The target is a xylose isomerase-like TIM barrel domain-containing protein from Hypericibacter, represented by this sequence: MRNNDPRSRCIAILPDALVNGHLLAPGDPRREPLLRAFALLDDAGFGIVQLPPNDLSVERARASLDFALDQVADYLKHGYRILQVEMGAPPAWRSYLRQEIRRPAVAGIESFQLRADEAGLQAFAERLAAIRRAAGPSSASAVG

The starting design is a 63-residue minibinder: MSEDEKLKSKIYRFDEKTGKYVLSEEGLFSLKELLEILKEKDLNAVMYDPKGRIKYIMFSSAQ

The two are predicted to dock like this:
């Protein structure tokens, strides 16, 4: 599917709580909204990078980020947009992350505070569509 | 797509000597299986779609 191609230039960085919704019991009321959020990202064609836990040391968070960047290094040559999805308080190493991925290959970084309820999911879907439109299939956006 | 669909995946372990993650295991895994494995610290995983493109990059949830 074209929309989940990493070369579509949209990457979402997720808290582990969102991705771990897949481990919740089927009757847990938190499960459905989290799986819905995950499905919205997948359907919009975002590449997904799960963040390490909020209390991870800066050194270990750096190693995890370097690993992620190494995995997508070829795609970094084409520019991409990053959406940092947050649920609750941002991680202690958030500002460090934002400084480290201000590299020329990154076209933009945005944050979105996700609430796992119907209104929050609707706002999330709208934000994903807006970012997808801004990313476009090529760098011809210089003309506007 | 489905959390039960098994896709080619690579599991990496943090190497204290180099300060980098190094390949530890390859195989077919579902998203749910990878999330369970990633409860162990010092692991990361990459899952690929059937066309060999990166679908997910996941990090250990443990400190």
């Amino acid at each position: 599917m074209r929309n989940n191609d990493p070369r579509s230039r949209c990457i979402a960085i997720l808290p582990d709580a969102l991705v771990n919704g897949h481990l919740l019991a089927p009757g847990d009321p938190r499960r459905e909204p989290l799986l819905r959020a995950f499905a919205l990202l997948d359907d919009a064609g975002f590449g997904i990078v799960q963040l390490p836990p909020n209390d991870l040391s800066v050194e270990r968070a750096r190693a995890s980020l370097d690993f992620a960047l190494d995995q997508v290094a070829d795609y970094l040559k084409h520019g991409y947009r990053i959406l940092q999805v947050e649920m609750g308080a941002p991680p202690a190493w958030r500002s460090y992350l934002r400084q480290e991925i201000r590299r020329p290959a990154v076209a933009g970084i945005e944050s979105f505070q996700l609430r796992a309820d119907e209104a929050g999911l609707q706002a999330f879907a709208e934000r994903l569509a807006a970012i997808r439109r801004a990313a476009g299939p090529s760098s011809a956006s210089a003309v506007g | 797509m489905s959390e039960d669909e098994k896709l080619k995946s690579k599991i990496y372990r943090f190497d204290e000597k180099t300060g980098k993650y190094v390949l530890s295991e390859e195989g077919l895994f579902s998203l749910k299986e990878l999330l369970e494995i990633l409860k162990e610290k010092d692991l990361n995983a990459v899952m690929y779609d059937p066309k060999g493109r990166i679908k997910y990059i996941m990090f250990s949830s443990a400190q």

The site consists of an exposed strand and the helices around it. In the starting model, Ile57 on the binder's fourth strand forms backbone hydrogen bonds with target Ile48 and Gln50. Binder Tyr12, Tyr21, Asn44 and Val46 gather around Phe67 on one target helix, while the binder's first helix lies against target Val19, His22 and Leu23. All structures and binding effects described here are computed, and none has been measured. Each mutant is built on and compared with the baseline, the best design up to that point.

The mutant E3A/Y48W/I54V/K55E is computed to be strongly unfavorable. It removes the salt bridge from binder Glu3 to target Arg31, shortens the side chain resting on target Gln71, enlarges an aromatic residue on the third strand and places an acid near target Asp42. No reliable pose emerges, and the individual effects cannot be separated.

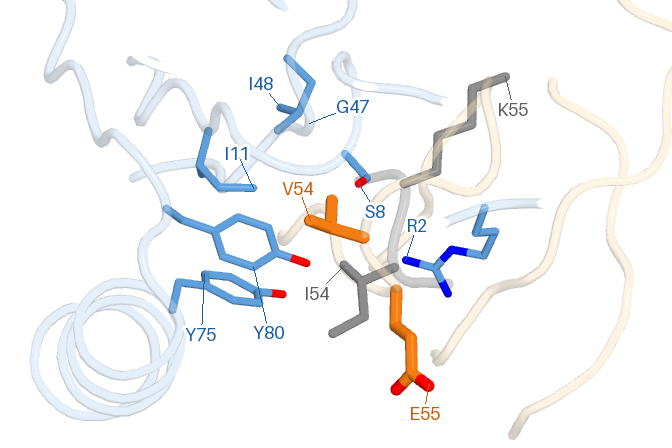
I54V and K55E, with old side chains in gray, new ones in orange, and target residues including Gly47, Ile48 and Tyr75 in blue. These views use one predicted model apiece and draw its polar contacts as dashes; some don't hold up in repeat predictions, and the text doesn't count them.

With E3L/Y12G/L35R/M58L, predicted binding is greatly reduced. Glycine removes the ring that binder Tyr12 laid against target Phe67 and may loosen the first strand. The Glu3 salt bridge is again sacrificed, and a charge replaces the leucine facing target Val19, His22 and Leu23. The complex is too uncertain to show which change matters most.

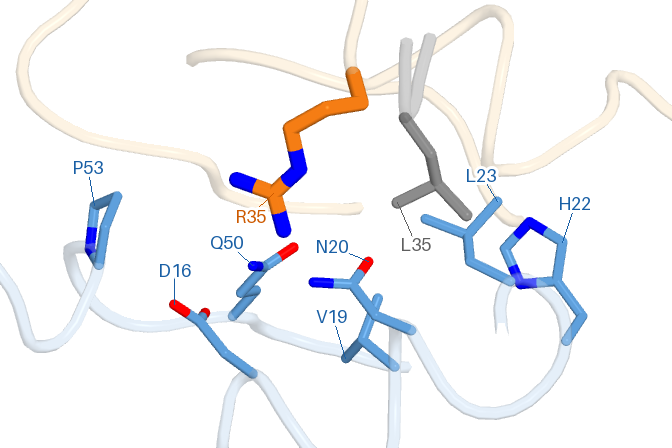
L35R beside target Val19, His22 and Leu23.

The single mutation I57W is computed to be unfavorable. Besides pairing with the target strand, binder Ile57 fits its side chain among target Val49, Phe67, Ala68 and Gln71. An indole is probably too bulky for this space, although the mutant yields no dependable structure to confirm it.

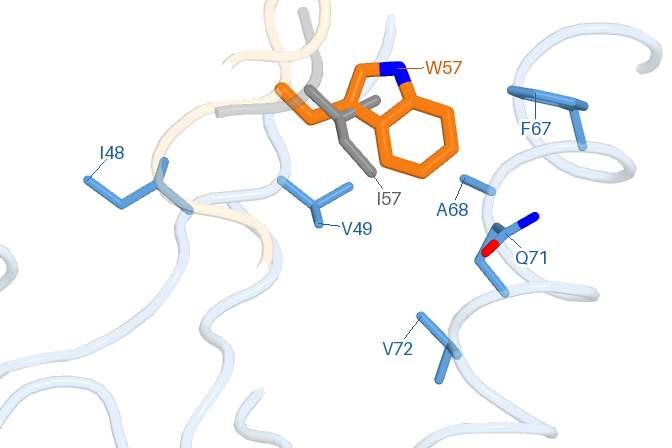
I57W among target Val49, Phe67, Ala68 and Gln71.

N44E leaves predicted binding essentially unchanged. On the binder's third strand, glutamate keeps the asparagine's contact with target Phe67 and adds a hydrogen bond to Ser64, while binder Tyr56 gains one to target Asp42. The cost of desolvating a carboxylate may cancel these gains, and the mutation is not kept.

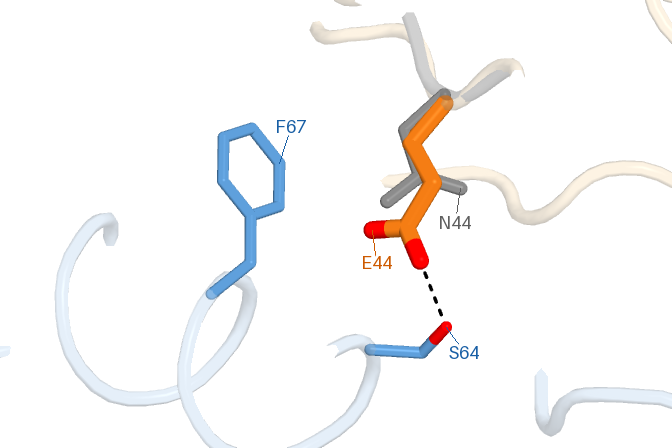
N44E with target Ser64 and Phe67.

For Y12E/Y21N/E36R/R53Y, predicted binding is sharply reduced. Two binder tyrosines that covered target Phe67 become smaller polar residues, the charge next to target Leu23 is reversed, and the salt bridge from binder Arg53 to target Asp5 is removed. Uncovering Phe67 is a plausible cause, but the binder cannot be placed with any certainty.

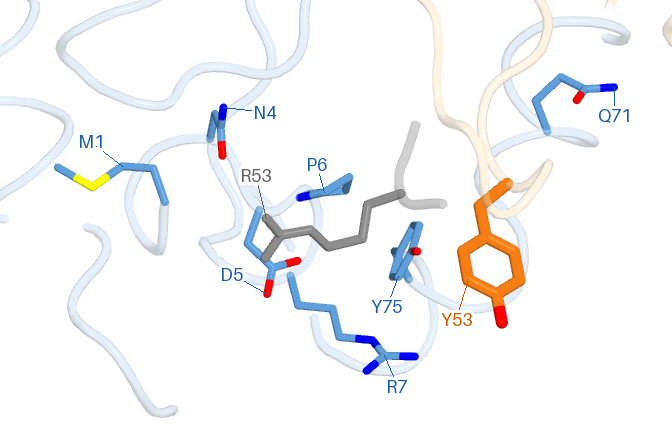
R53Y, superimposed on the baseline pose, near target Asn4, Asp5 and Pro6.

Y12K alone is computed to be strongly unfavorable. Replacing this one first-strand residue is enough to leave the binding mode unresolved. A flexible, charged lysine presumably cannot offer target Phe67 the broad nonpolar face that tyrosine does.

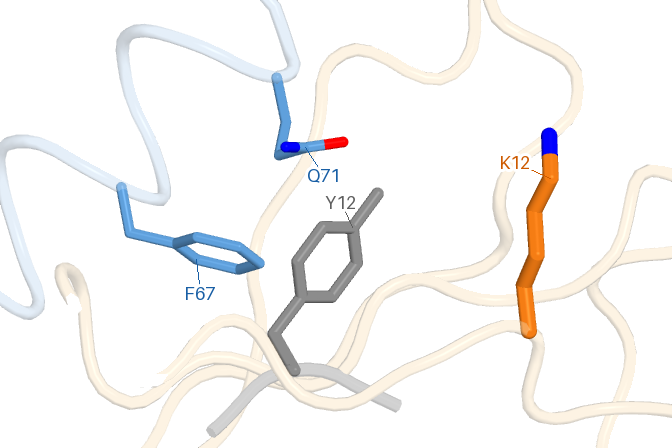
Y12K, overlaid on the baseline pose, with target Phe67 and Gln71.

With S24A/L35R/N44I/Q63A, predicted binding is greatly improved. Binder Ile44 meets target Phe67 as the asparagine did, but with a hydrocarbon side chain that should suit the ring better. Binder Arg35 keeps the contact with target His22 and gives up those with Val19 and Leu23. Binder Ala24 has no persistent partner, and Ala63 only grazes target Asp55. Ile44 offers an attractive explanation, but no mutant isolates it. All four mutations pass into the new baseline.

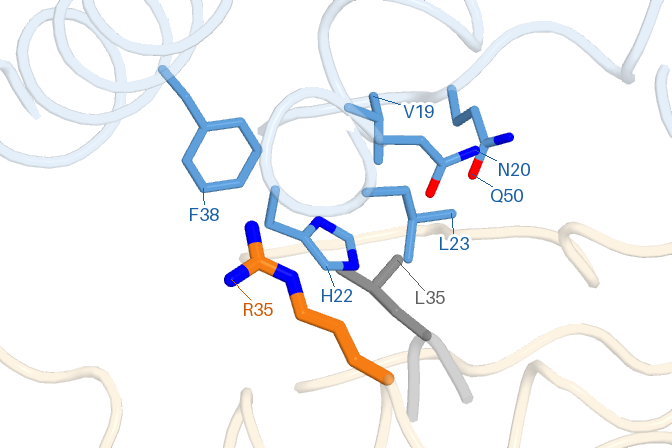
L35R with target Val19, His22, Leu23 and Phe38.

On this background, D49N is computed to be unfavorable. Neither residue engages the target steadily from this binder loop, so the contacts do not explain the result.

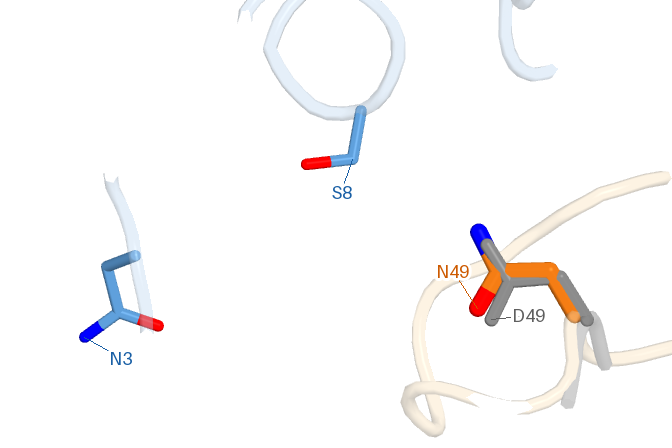
D49N with target Asn3 and Ser8.

Y12L/K51E/R53H/I54F reduces predicted binding by a wide margin. Binder Leu12 still touches target Phe67, and His53 meets target Pro6. Where binder Ile54 lay on target Gln71 and Tyr75, phenylalanine reaches Ile11, Gly47, Val49 and Tyr75. The binder shifts, however, and its Phe14 and Glu16 disengage from target Arg60. The larger loop residue may gain local packing at the expense of overall fit, though the accompanying mutations could also be responsible.

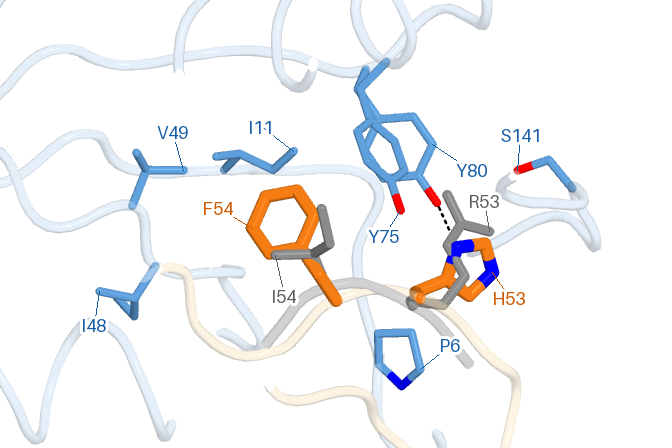
I54F and R53H near target Pro6, Ile11, Val49 and Tyr75.

The combination Y12K/F14Q/K55Y/Y56E is computed to be highly unfavorable. It repeats the damaging lysine at binder position 12 and removes two further rings: Phe14, which lay against target Arg60 and Ala63, and Tyr56, which covered target Phe38 and Ile48. Glu56 might also repel target Asp42, the tyrosine's hydrogen-bond partner. No credible pose is obtained.

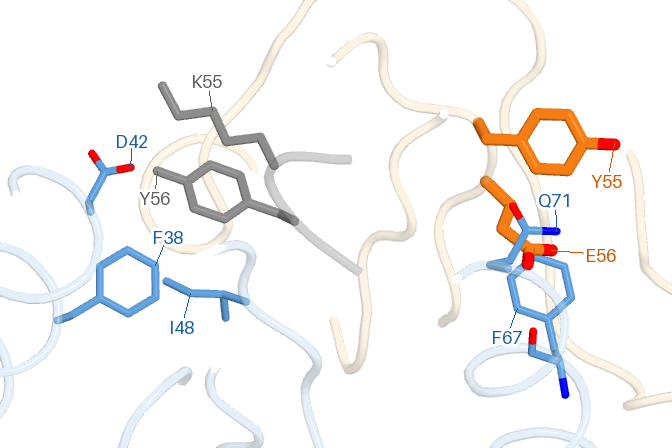
K55Y and Y56E, placed on the baseline pose, with target Phe38, Asp42 and Ile48.

Predicted binding is reduced by Y12F. The binder's ring remains against target Phe67, so no lost contact accounts for the difference. The hydroxyl may help through solvation or by supporting the binder's own structure.

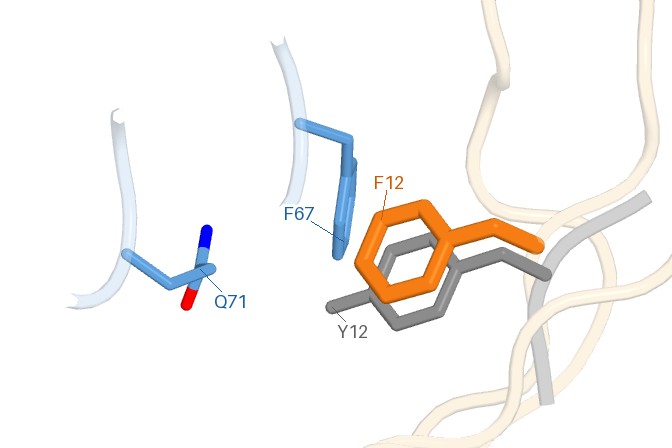
Y12F beside target Phe67 and Gln71.

I44K/R53I/I54T/Y56I is computed to be very unfavorable. The binder now directs a charge toward target Phe67, offers a smaller, more polar residue to Gln71 and Tyr75, and lacks the tyrosine that spanned target Phe38, Asp42 and Ile48. Several patches probably suffer together, but the modelled arrangement is too doubtful to tell.

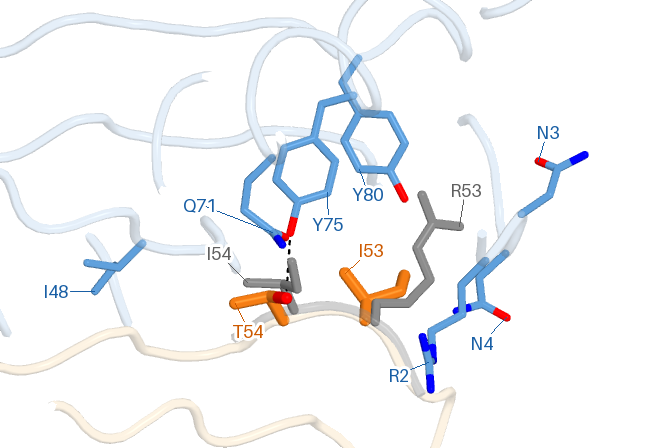
R53I and I54T near target Gln71, Tyr75 and Tyr80.

With R53Q, predicted binding is reduced. In this baseline, binder Arg53 only brushes target Tyr75 and Tyr80, whereas glutamine rests on Tyr80 and hydrogen-bonds to it. The added contact does not explain a decline. The positive charge may matter more, since arginine paired with target Asp5 in the starting model.

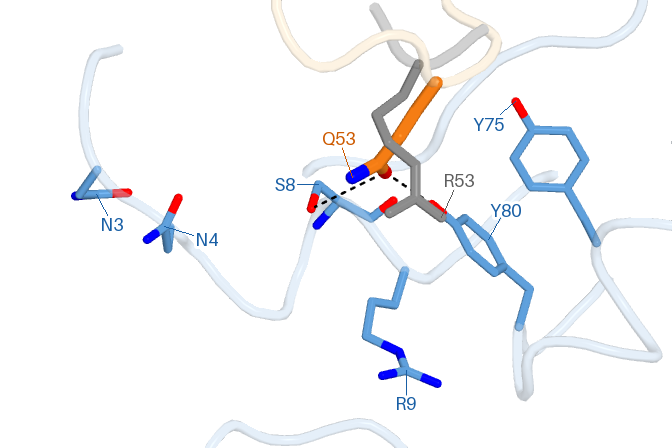
R53Q with target Ser8, Tyr75 and Tyr80.

F59R is computed to be strongly favorable. On the binder's fourth strand, phenylalanine contacted target Gln50, Leu51, Pro52, Pro53 and Ser64. Arginine keeps the backbone hydrogen bond to Gln50 but lies against only Gln50 and Pro52. The binder also loses its contacts from Phe14 and Glu16 to target Arg60 and the hydrogen bond from Tyr21 to target Ser64. In the resulting model, however, binder Arg53 and Lys55 form salt bridges with target Asp5 and Asp42, respectively. Local packing does not explain the gain, which may reflect better seating of the strand and its preceding loop. F59R joins the baseline.

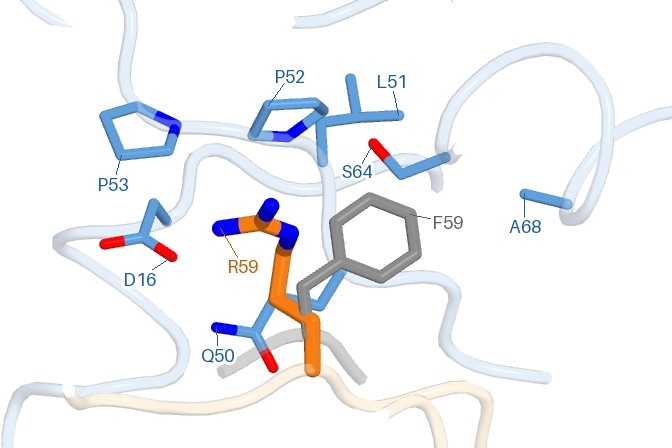
F59R alongside target Gln50, Leu51, Pro52 and Ser64.

For Y12L/R53E/K55R/R59K, predicted binding is greatly reduced. Binder Arg55 preserves the salt bridge to target Asp42, Lys59 adds a hydrogen bond to target Ser64, and the contacts with target Arg60 return. Meanwhile, binder Glu53 leaves target Asp5 and Ser8 for Tyr75 and Tyr80, and although Leu12 still meets target Phe67, binder Tyr21 no longer does. Charge reversal in the loop and poorer aromatic packing are likely, though unseparated, causes.

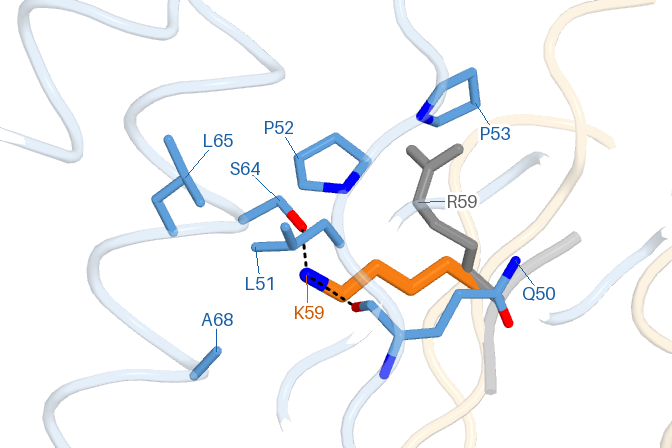
R59K with target Gln50, Leu51 and Ser64.

The mutant F14M/R35L/K51E/R53L is computed to be unfavorable. Binder Met14 scarcely reaches target Ala63, where phenylalanine had packed, while the restored Leu35 still contacts target His22. In the binder loop, Glu51 loses the lysine's faint contacts with target Asn3 and Asp5, and Leu53 trades polar bonds to Asp5 and Ser8 for packing against Asn4 and Arg9. The result is consistent with a preference for positive charge in this loop.

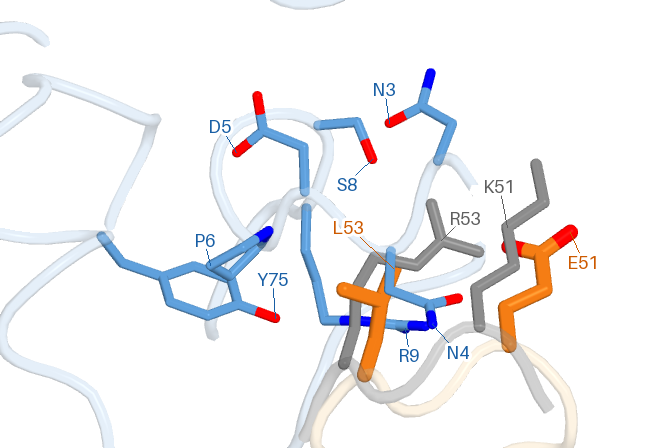
R53L and K51E near target Asn4, Asp5, Ser8 and Arg9.

I54D sharply reduces predicted binding. Isoleucine rested on target Gln71 and Tyr75, with a backbone hydrogen bond to the latter, whereas aspartate makes only glancing contacts. The binder moves, its Lys55 loses backbone pairing with target Ile48, and its Arg35 and Tyr56 leave target His22 and Phe38. A carboxylate seems poorly suited to a position that apparently helps hold the adjoining strand in place.

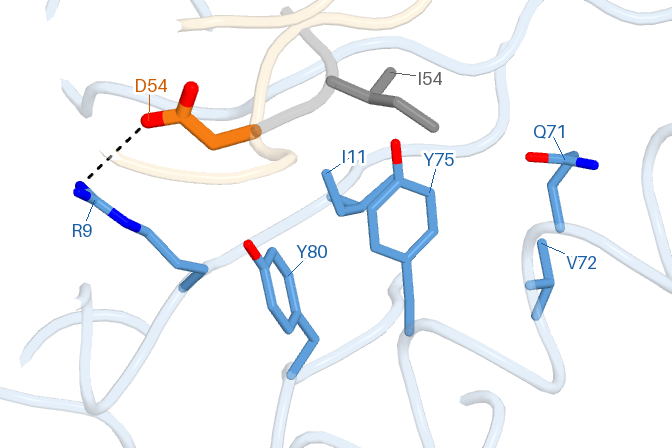
I54D with target Ile11, Gln71, Tyr75 and Tyr80.

With K51N, predicted binding is about the same. A marginal contact with target Asn3 and Asp5 gives way to an equally marginal one with Arg7, suggesting that this binder loop side chain contributes little. The baseline is retained.

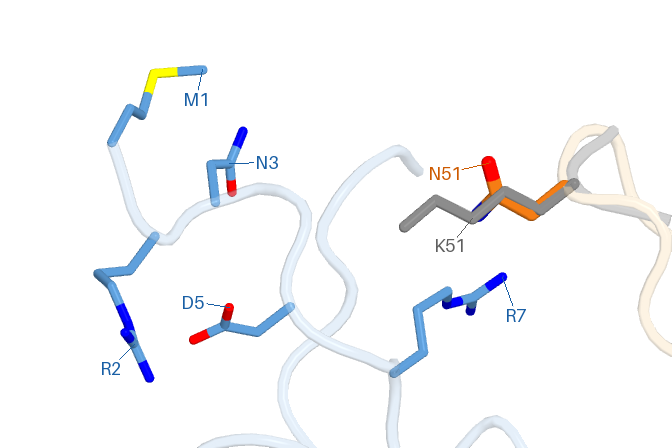
K51N near target Asn3, Asp5 and Arg7.

The best design overall carries S24A/L35R/N44I/F59R/Q63A. Its interface is modelled with confidence, and its predicted binding is greatly improved over the start.

Its sequence is: MSEDEKLKSKIYRFDEKTGKYVLAEEGLFSLKELREILKEKDLIAVMYDPKGRIKYIMRSSAA

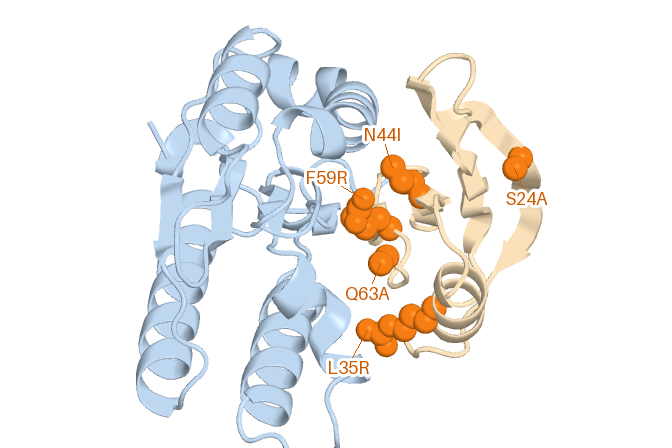
The final complex, with the target in pale blue, the binder in pale orange and the side chains that differ from the start as orange spheres.

The predictions favor a binder that pairs its backbone with target Ile48 and Gln50 through positions 55, 57 and 59, with side chains matched to the surrounding helices. In the best design, Lys55 and Tyr56 engage target Asp42, the tyrosine also covers Phe38, and a compact Ile57 fits against target Val49 and Gln71. Arginine is strongly preferred to phenylalanine at position 59. Around target Phe67, the favored binder surface is aromatic and aliphatic, made of Tyr12, Tyr21, Ile44 and Val46, with tyrosine outperforming even phenylalanine at position 12. Ile44 and Arg35 are supported only as part of a group of mutations. In the binder loop, the models favor arginine at position 53, within reach of target Asp5, and isoleucine at position 54 against target Tyr75.

The same predictions argue against lysine at binder position 12, aspartate at 54 and tryptophan at 57, and against neutralizing Asp49 or Arg53. Contacts with target Arg60 appear dispensable, and an extra hydrogen bond or broader packing does not by itself improve predicted binding at this site.